The target is a coiled coil domain-containing protein from Pseudomonadota, possibly just one domain of it. Its binding site is a helical surface where leucine, valine and alanine side chains lie among polar and charged ones.

Target sequence: MELYEEIRKLNDTLKTERDELKLKIHLGKMEAQEEWEKAEQQWQHFKTKAEELGTASKESAQEVGAALKLLGEELGNAFSRIRKSL

The binder is a nanobody (VHH) of 117 residues, starting from this sequence: QVQLVESGGGLVQAGGSLRLSCAASGIDPDWAVLAWYRQDPGKQRALVARIFASGTTIYDDSVKGRFTISRDNAKNTVHLQMNSLKPEDTAVYYCNAVDLYLLREYWGQGTQVTVSS

Co-folded model of the target and the binder:
């Protein structure tokens, strides 16, 4: 319960940040493009794995959830860097 | 296959320095979060320092200003520079990696650090 809710809230936060930056990248520019593409790959991976976790049950969800939180933290850091470079 | 191999541990006098190294193989640096943990007898492993693929670092409060974590993605290595060592820093230190693509955690075998008075 707690883990799934934490991941869901993290997903919502990351999605909002990502959608906002996607618009700015589209309007702005090239030096951020390479870092954006890496972050977008990580976001798509995060989204897919968060959805899979929502249907998983059991002990393996703990390790996957912990790693997924770290991916979320990596994404947040990446979005912060991209925002500062725009 | 992921392998983590630590080196650089040993005996050193208080105030001295050591540099721990960990060679990571089988993990893509762009997807790896690397860390050093320590373990005291009878206790769970505790985070000492972590470095994200982006280069962002996190330190335990007890080592801030004395320890520095760094990574070299071309060599796929992570290092812990340990300065101003205290007897309290005595522990087994473990290299840790989390593969963010596979969502899996890996551990090295540990290296002993002993700081004498």
């Amino acid at each position: 319960m707690e883990l799934y809710e934490e991941i869901r809230k993290l997903n919502d936060t990351l999605k909002t940040e990502r959608d906002e930056l996607k618009l700015k990248i589209h309007l702005g520019k090239m030096e951020a493009q390479e870092e954006w593409e890496k972050a977008e790959q990580q976001w798509q991976h995060f989204k897919t794995k968060a959805e899979e976790l929502g249907t998983a049950s059991k002990e393996s969800a703990q390790e996957v959830g912990a790693a997924l939180k770290l991916l979320g933290e990596e994404l947040g850091n990446a979005f912060s860097r991209i925002r500062k470079s725009l | 296959q992921v392998q983590l191999v630590e080196s650089g541990g040993g005996l050193v006098q208080a105030g001295g320095s050591l540099r721990l190294s960990c060679a990571a193989s089988g993990i893509d640096p762009d997807w790896a979060v690397l860390a050093w943990y320590r373990q005291d007898p009878g206790k769970q492993r505790a985070l000492v320092a972590r470095i994200f693929a982006s280069g962002t670092t996190i330190y335990d409060d007890s080592v801030k200003g004395r320890f520095t974590i760094s990574r070299d993605n071309a060599k796929n290595t992570v290092h812990l520079q340990m300065n101003s060592l205290k007897p309290e820093d005595t522990a087994v230190y473990y290299c840790n990696a989390v593969d963010l693509y596979l969502l899996r955690e890996y551990w090295g075998q540990g290296t002993q650090v002993t700081v004498s008075s």

Numbering runs sequentially along each chain and follows no antibody scheme. All structures and binding changes here are computed predictions, not lab measurements.

At the start, the binder's CDR1 loop rests W31 against target Q42 and H45. CDR2 meets target L70, E73, E74 and R81, while CDR3 covers the nonpolar patch of V64, A67, L68, L70 and L71 and makes backbone hydrogen bonds to H45 and E63. Each variant is made from, and compared with, the best design so far, called the baseline.

Evaluate E to T at position 105: is the predicted binder better, worse or equivalent?

Result: Better. This CDR3 residue keeps its backbone hydrogen bond to target E63 and now packs against it too, while binder W31 gains contact with target Q41. Removing a negative charge beside a target glutamate may help. T105 joins the baseline.

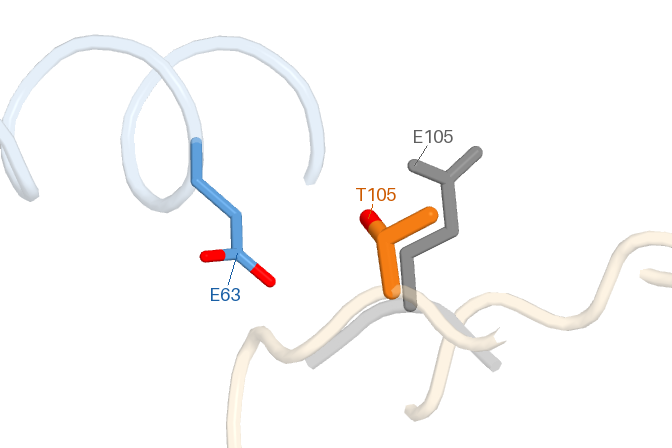
E to T at position 105 beside target E63, with the old side chain in gray, the new one in orange and target residues in blue. Only one of the repeated predictions is pictured each time, with dashes for its possible hydrogen bonds; the description keeps to bonds found in a majority of the models.

What is the expected effect of W to T at position 31, V to H at position 33 and Y to T at position 101?

Result: They are expected to diminish binding greatly. The variant has no reliable placement on the target. In the baseline, W31 lies against target Q41, Q42 and H45, Y101 against H45, and V33 only grazes L70 and E74. Losing both aromatic rings around H45 is a plausible cause, though no swap is isolated.

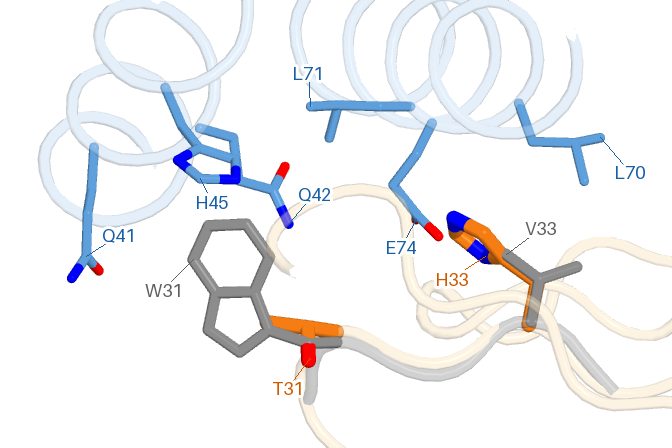
W to T at position 31 and V to H at position 33, overlaid on the baseline pose near target Q41, Q42, H45, L70 and E74.

True or false: R to M at position 50 with F to I at position 52 weakens predicted binding?

Result: True, by a wide margin. Both CDR2 residues normally touch target L70, and binder F52 also spreads across E73 and E74. No dependable complex emerges for the variant. Both replacements are hydrophobic, which suggests that greasiness alone is not enough here and that shape or charge matters.

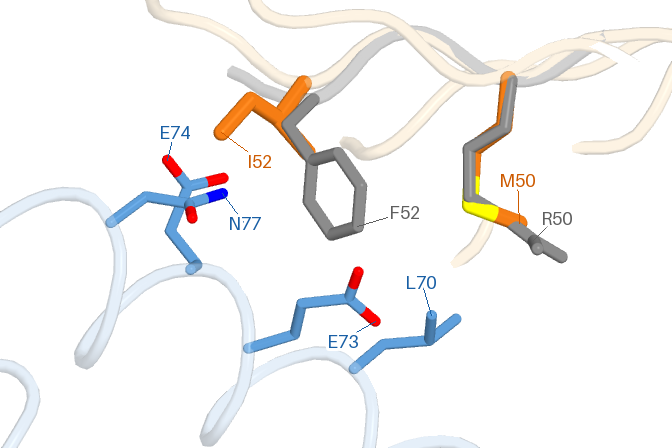
R to M at position 50 and F to I at position 52, overlaid on the baseline pose near target L70, E73, E74 and N77.

Do T to I at position 57, Y to F at position 101 and T to E at position 105 bring a gain in predicted affinity?

Result: No, they reduce it sharply. Position 57 in CDR2 makes no lasting contact either way, and F101 keeps the tyrosine's contacts with target H45. E105 undoes the earlier helpful swap and loses its packing against target E63, while binder L103 loses target V64. That reversal probably contributes, but its share is unknown.

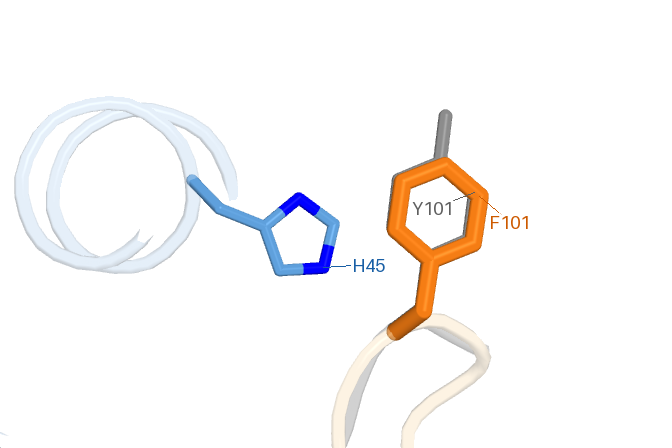
Y to F at position 101 beside target H45.

Classify the modelled effect of W to T at position 31, T to Q at position 56 and T to Y at position 105: enhancing, neutral or detrimental?

Result: Strongly detrimental. T31 holds none of the tryptophan's contacts, and binder Y101 stops packing against target H45. Y105 lies across target E63, A66 and A67 but gives up the backbone hydrogen bond to E63. Q56, in CDR2, gains a hydrogen bond to target N77. The new contacts apparently cannot make up for those lost.

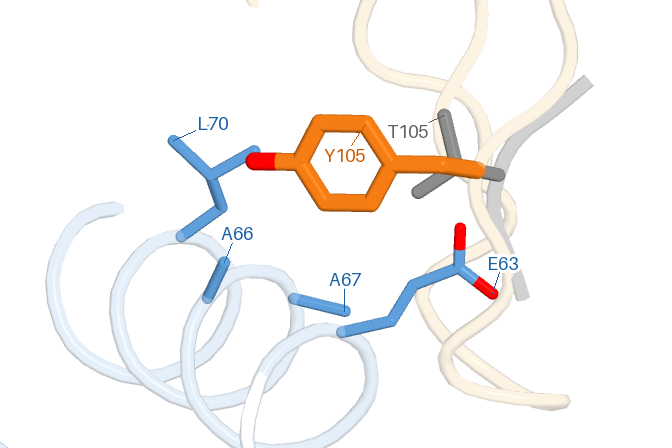
T to Y at position 105 with target E63, A66, A67 and L70.

Evaluate S to D at position 54 with T to E at position 105: better, worse or equivalent in predicted binding?

Result: About equivalent, so the baseline stays. In CDR2, S54 hydrogen bonds to target E74 and R81. D54 keeps the backbone bond to E74 and forms a salt bridge with R81, but also puts its negative charge close to E74, so attraction and repulsion may cancel. E105 retains its contacts with target E63 this time, although its charge could be masking a gain at position 54.

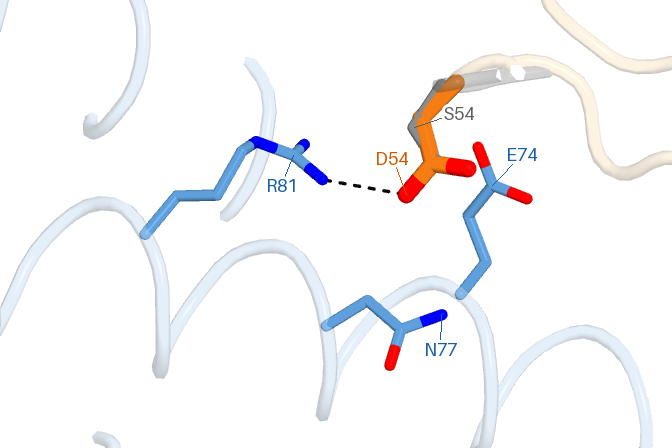
S to D at position 54 with target E74, N77 and R81.

In short, how are A to G at position 53 and L to F at position 103 expected to affect binding?

Result: They are expected to diminish it. G53, in CDR2, keeps the backbone bond to target E74. F103, in CDR3, touches target K49, V64, A67 and L68 as leucine does, and adds L71. However, binder V98 loses target A67, and T105 loses its backbone bond to E63. The larger ring may displace its loop neighbours, though the glycine could also contribute.

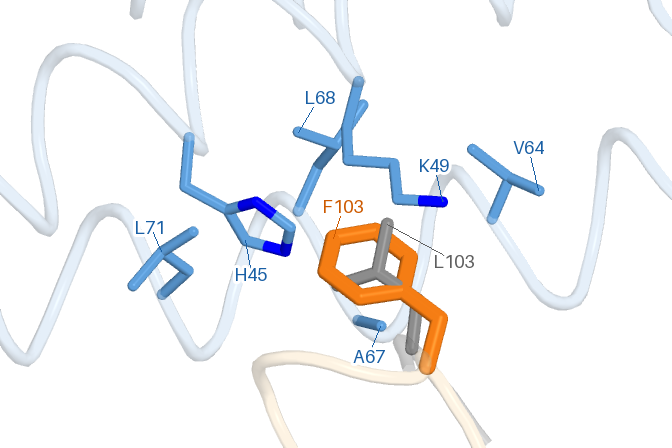
L to F at position 103 among target K49, V64, A67, L68 and L71.

True or false: W to G at position 31 makes the nanobody a weaker predicted binder?

Result: True, much weaker. This lone swap removes the broad ring that covers target Q41, Q42 and H45, and no trustworthy binding arrangement remains. W31 appears to anchor CDR1, although glycine's flexibility may also unsettle the loop.

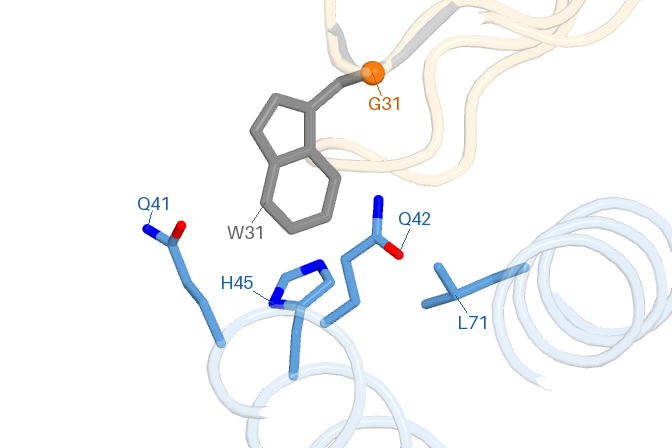
W to G at position 31, overlaid on the baseline pose near target Q41, Q42, H45 and L71.

Is the combination of R to K at position 50, I to F at position 58 and Y to N at position 101 a predicted gain in affinity?

Result: No, it is a large predicted loss. K50 trades arginine's packing on target L70 for a salt bridge with E73, and binder V33 now touches L70. In CDR2, F58 loses isoleucine's faint contact with target E73. N101 keeps the backbone bond to target H45 but no longer packs against it. The salt bridge seems poor compensation for the lost packing.

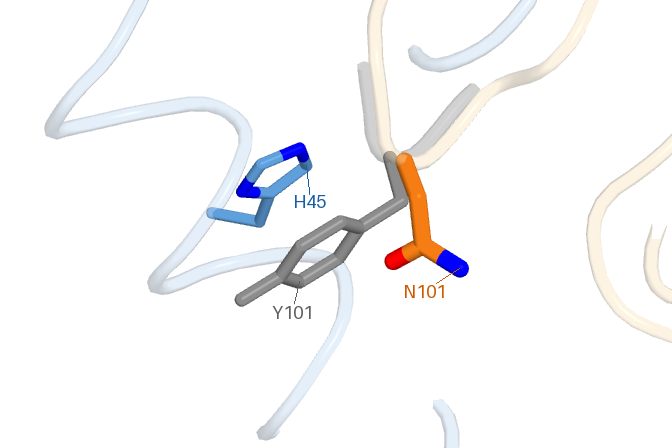
Y to N at position 101 beside target H45.

Classify V to W at position 33, R to L at position 50 and S to Y at position 54: enhancing, neutral or detrimental for computed affinity?

Result: Severely detrimental. The variant cannot be placed with confidence, so its contacts are unknown. Large rings replace small side chains near target L70 and E74, which may crowd the interface and disrupt serine's hydrogen bonds to E74 and R81. The arginine that rests on target L70 is gone as well.

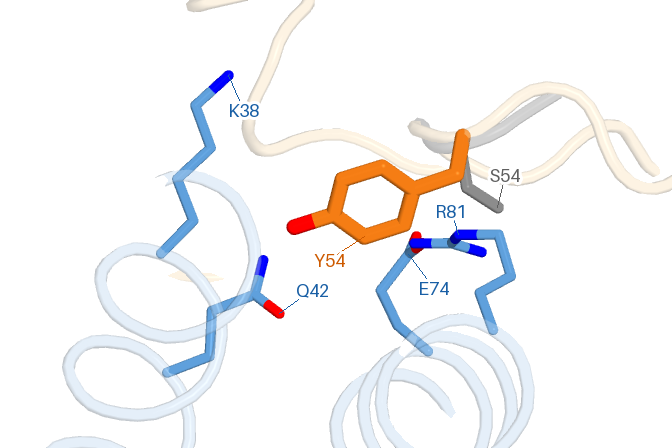
S to Y at position 54, overlaid on the baseline pose near target K38, Q42, E74 and R81.

Evaluate L to M at position 100: is the modelled binder better, worse or equivalent?

Result: Far worse. L100, in CDR3, nestles against target L70, L71 and E74 while making a backbone hydrogen bond to H45. With methionine, no convincing complex is predicted. Methionine is also hydrophobic, but longer, unbranched and more flexible, so this spot probably depends on leucine's particular shape.

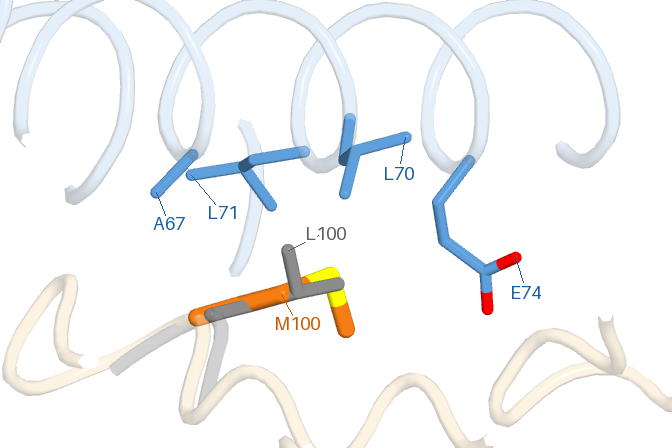
L to M at position 100 with target A67, L70, L71 and E74.

What effect on binding is expected from Y to F at position 101 alone?

Result: It is expected to diminish binding. F101 keeps both the backbone hydrogen bond and the packing with target H45, so the contacts do not explain the drop. Since only the hydroxyl group is removed, that group seems to matter in some other way.

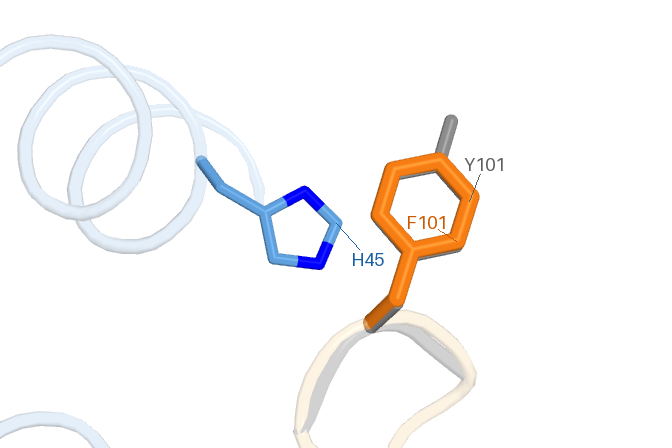
Y to F at position 101 next to target H45.

True or false: L to M at position 100 with L to N at position 103 lowers predicted affinity?

Result: True, and greatly. No reliable pose is found. M100 is already damaging alone, so the cost of N103 cannot be separated out. On chemical grounds, a polar amide is an unlikely match for target V64, A67 and L68, which the leucine covers.

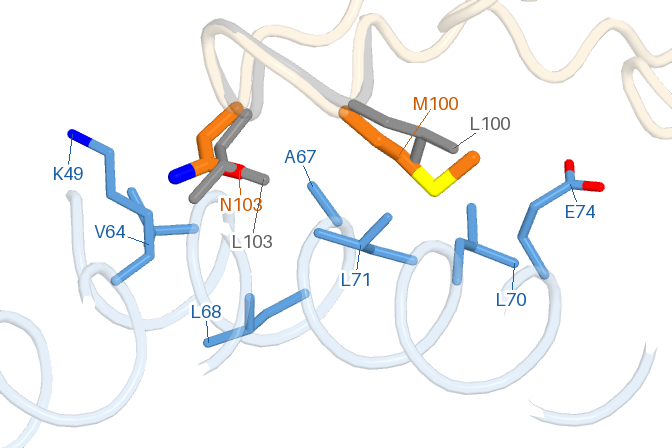
L to M at position 100 and L to N at position 103, overlaid on the baseline pose near target V64, A67, L68, L70 and L71.

Is V to M at position 33 a gain-of-affinity swap in the predictions?

Result: No, predicted affinity falls steeply. Valine at this CDR1 position only brushes target L70 and E74, whereas methionine packs against L70. Meanwhile binder R50 and F52 both lose L70, and T105 loses its backbone bond to target E63. The longer side chain seems to win its contact by pushing established ones aside.

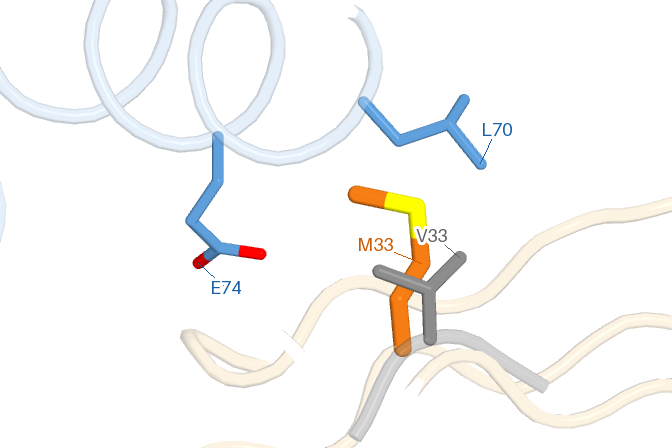
V to M at position 33 with target L70 and E74.

Classify the predicted effect of A to P at position 53 with T to D at position 56: enhancing, neutral or detrimental?

Result: Enhancing. T56 hardly reaches target N77 and R81, but D56 forms a hydrogen bond with N77 and a salt bridge with R81, despite lying near the like charge of E74. P53, which has no backbone NH to donate, replaces a hydrogen bond to target E74 with packing. The salt bridge is a plausible source of the gain, though neither swap is tested alone. Both enter the baseline.

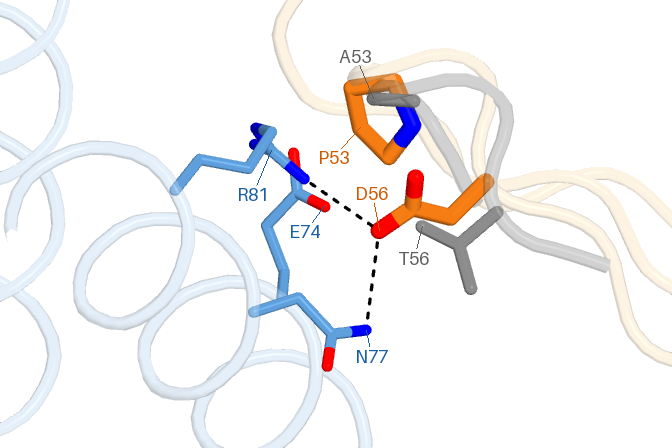
A to P at position 53 and T to D at position 56 with target E74, N77 and R81.

Evaluate P to A at position 53, S to G at position 54 and R to K at position 104: better, worse or equivalent in predicted binding?

Result: Better. A53 restores the backbone hydrogen bond to target E74, and G54 keeps its own while giving up serine's side-chain bond. In CDR3, K104 only skims target E63, as arginine does. Binder D30 gains a backbone bond to target Q42, and D56 loses its hydrogen bond to N77. CDR2 may sit more comfortably against E74, but the credit cannot be divided. All three swaps are carried forward.

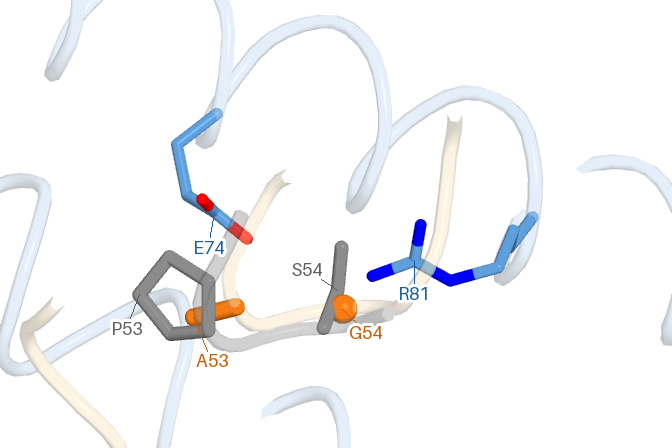
P to A at position 53 and S to G at position 54 with target E74 and R81.

What is the expected effect of A to G at position 53, G to N at position 54 and L to P at position 103?

Result: They are expected to diminish binding greatly. G53 loses the backbone bond to target E74, although N54 keeps its own and adds packing there. P103 still touches target V64 and A67 but no longer reaches K49 or L68. Binder L100 gains target A67, while binder D30, D56 and V98 lose contacts with Q42, N77 and A67, respectively. Proline's short, rigid ring may reshape CDR3, with the CDR2 swaps possibly adding to the loss.

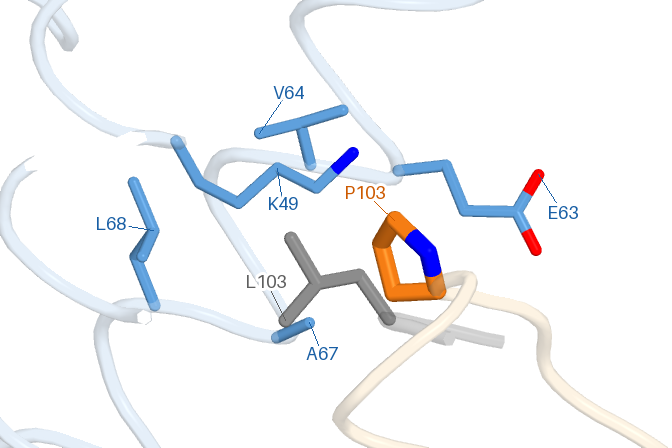
L to P at position 103 with target K49, E63, V64, A67 and L68.

Which design comes out best overall?

It is the baseline carrying S to G at position 54, T to D at position 56, R to K at position 104 and E to T at position 105, with position 53 back to its original alanine. It is predicted to bind far better than the starting nanobody, and its interface is modelled with confidence.

Final sequence: QVQLVESGGGLVQAGGSLRLSCAASGIDPDWAVLAWYRQDPGKQRALVARIFAGGDTIYDDSVKGRFTISRDNAKNTVHLQMNSLKPEDTAVYYCNAVDLYLLKTYWGQGTQVTVSS

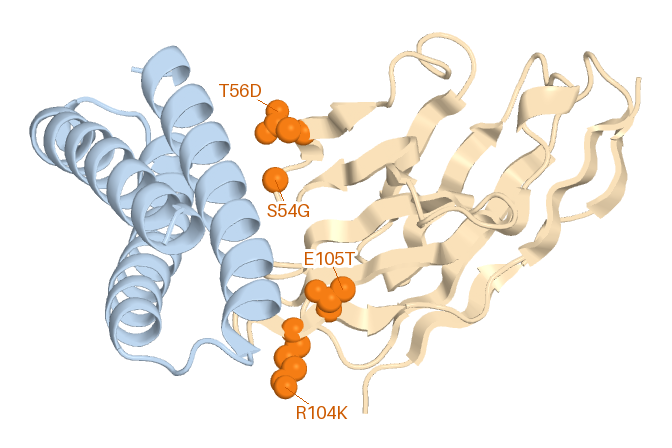
The whole final complex, with the target in pale blue, the binder in pale orange and the side chains that differ from the start as orange spheres.

What does this target want from a binder?

The predictions favor closely fitted leucines on the target's nonpolar patch: binder L100 against L70 and L71, and L103 against V64, A67 and L68, with V98 alongside. Around target H45 they favor the binder's aromatic W31 and Y101, hydroxyl included. Binder R50 and F52 cover target L70 and look worth keeping, though they are changed only in combinations.

At the polar edges, the favored design has small residues at binder positions 53 and 54 making backbone bonds to target E74, an aspartate at 56 pairing with target R81, and a neutral threonine at 105 beside target E63.

The predictions argue against bulk at binder position 33, removing the rings at 31 or 101, and even a mild swap to methionine at 100. Combinations that replace L103 also fare poorly. An added contact tends not to pay when the established packing around it is lost.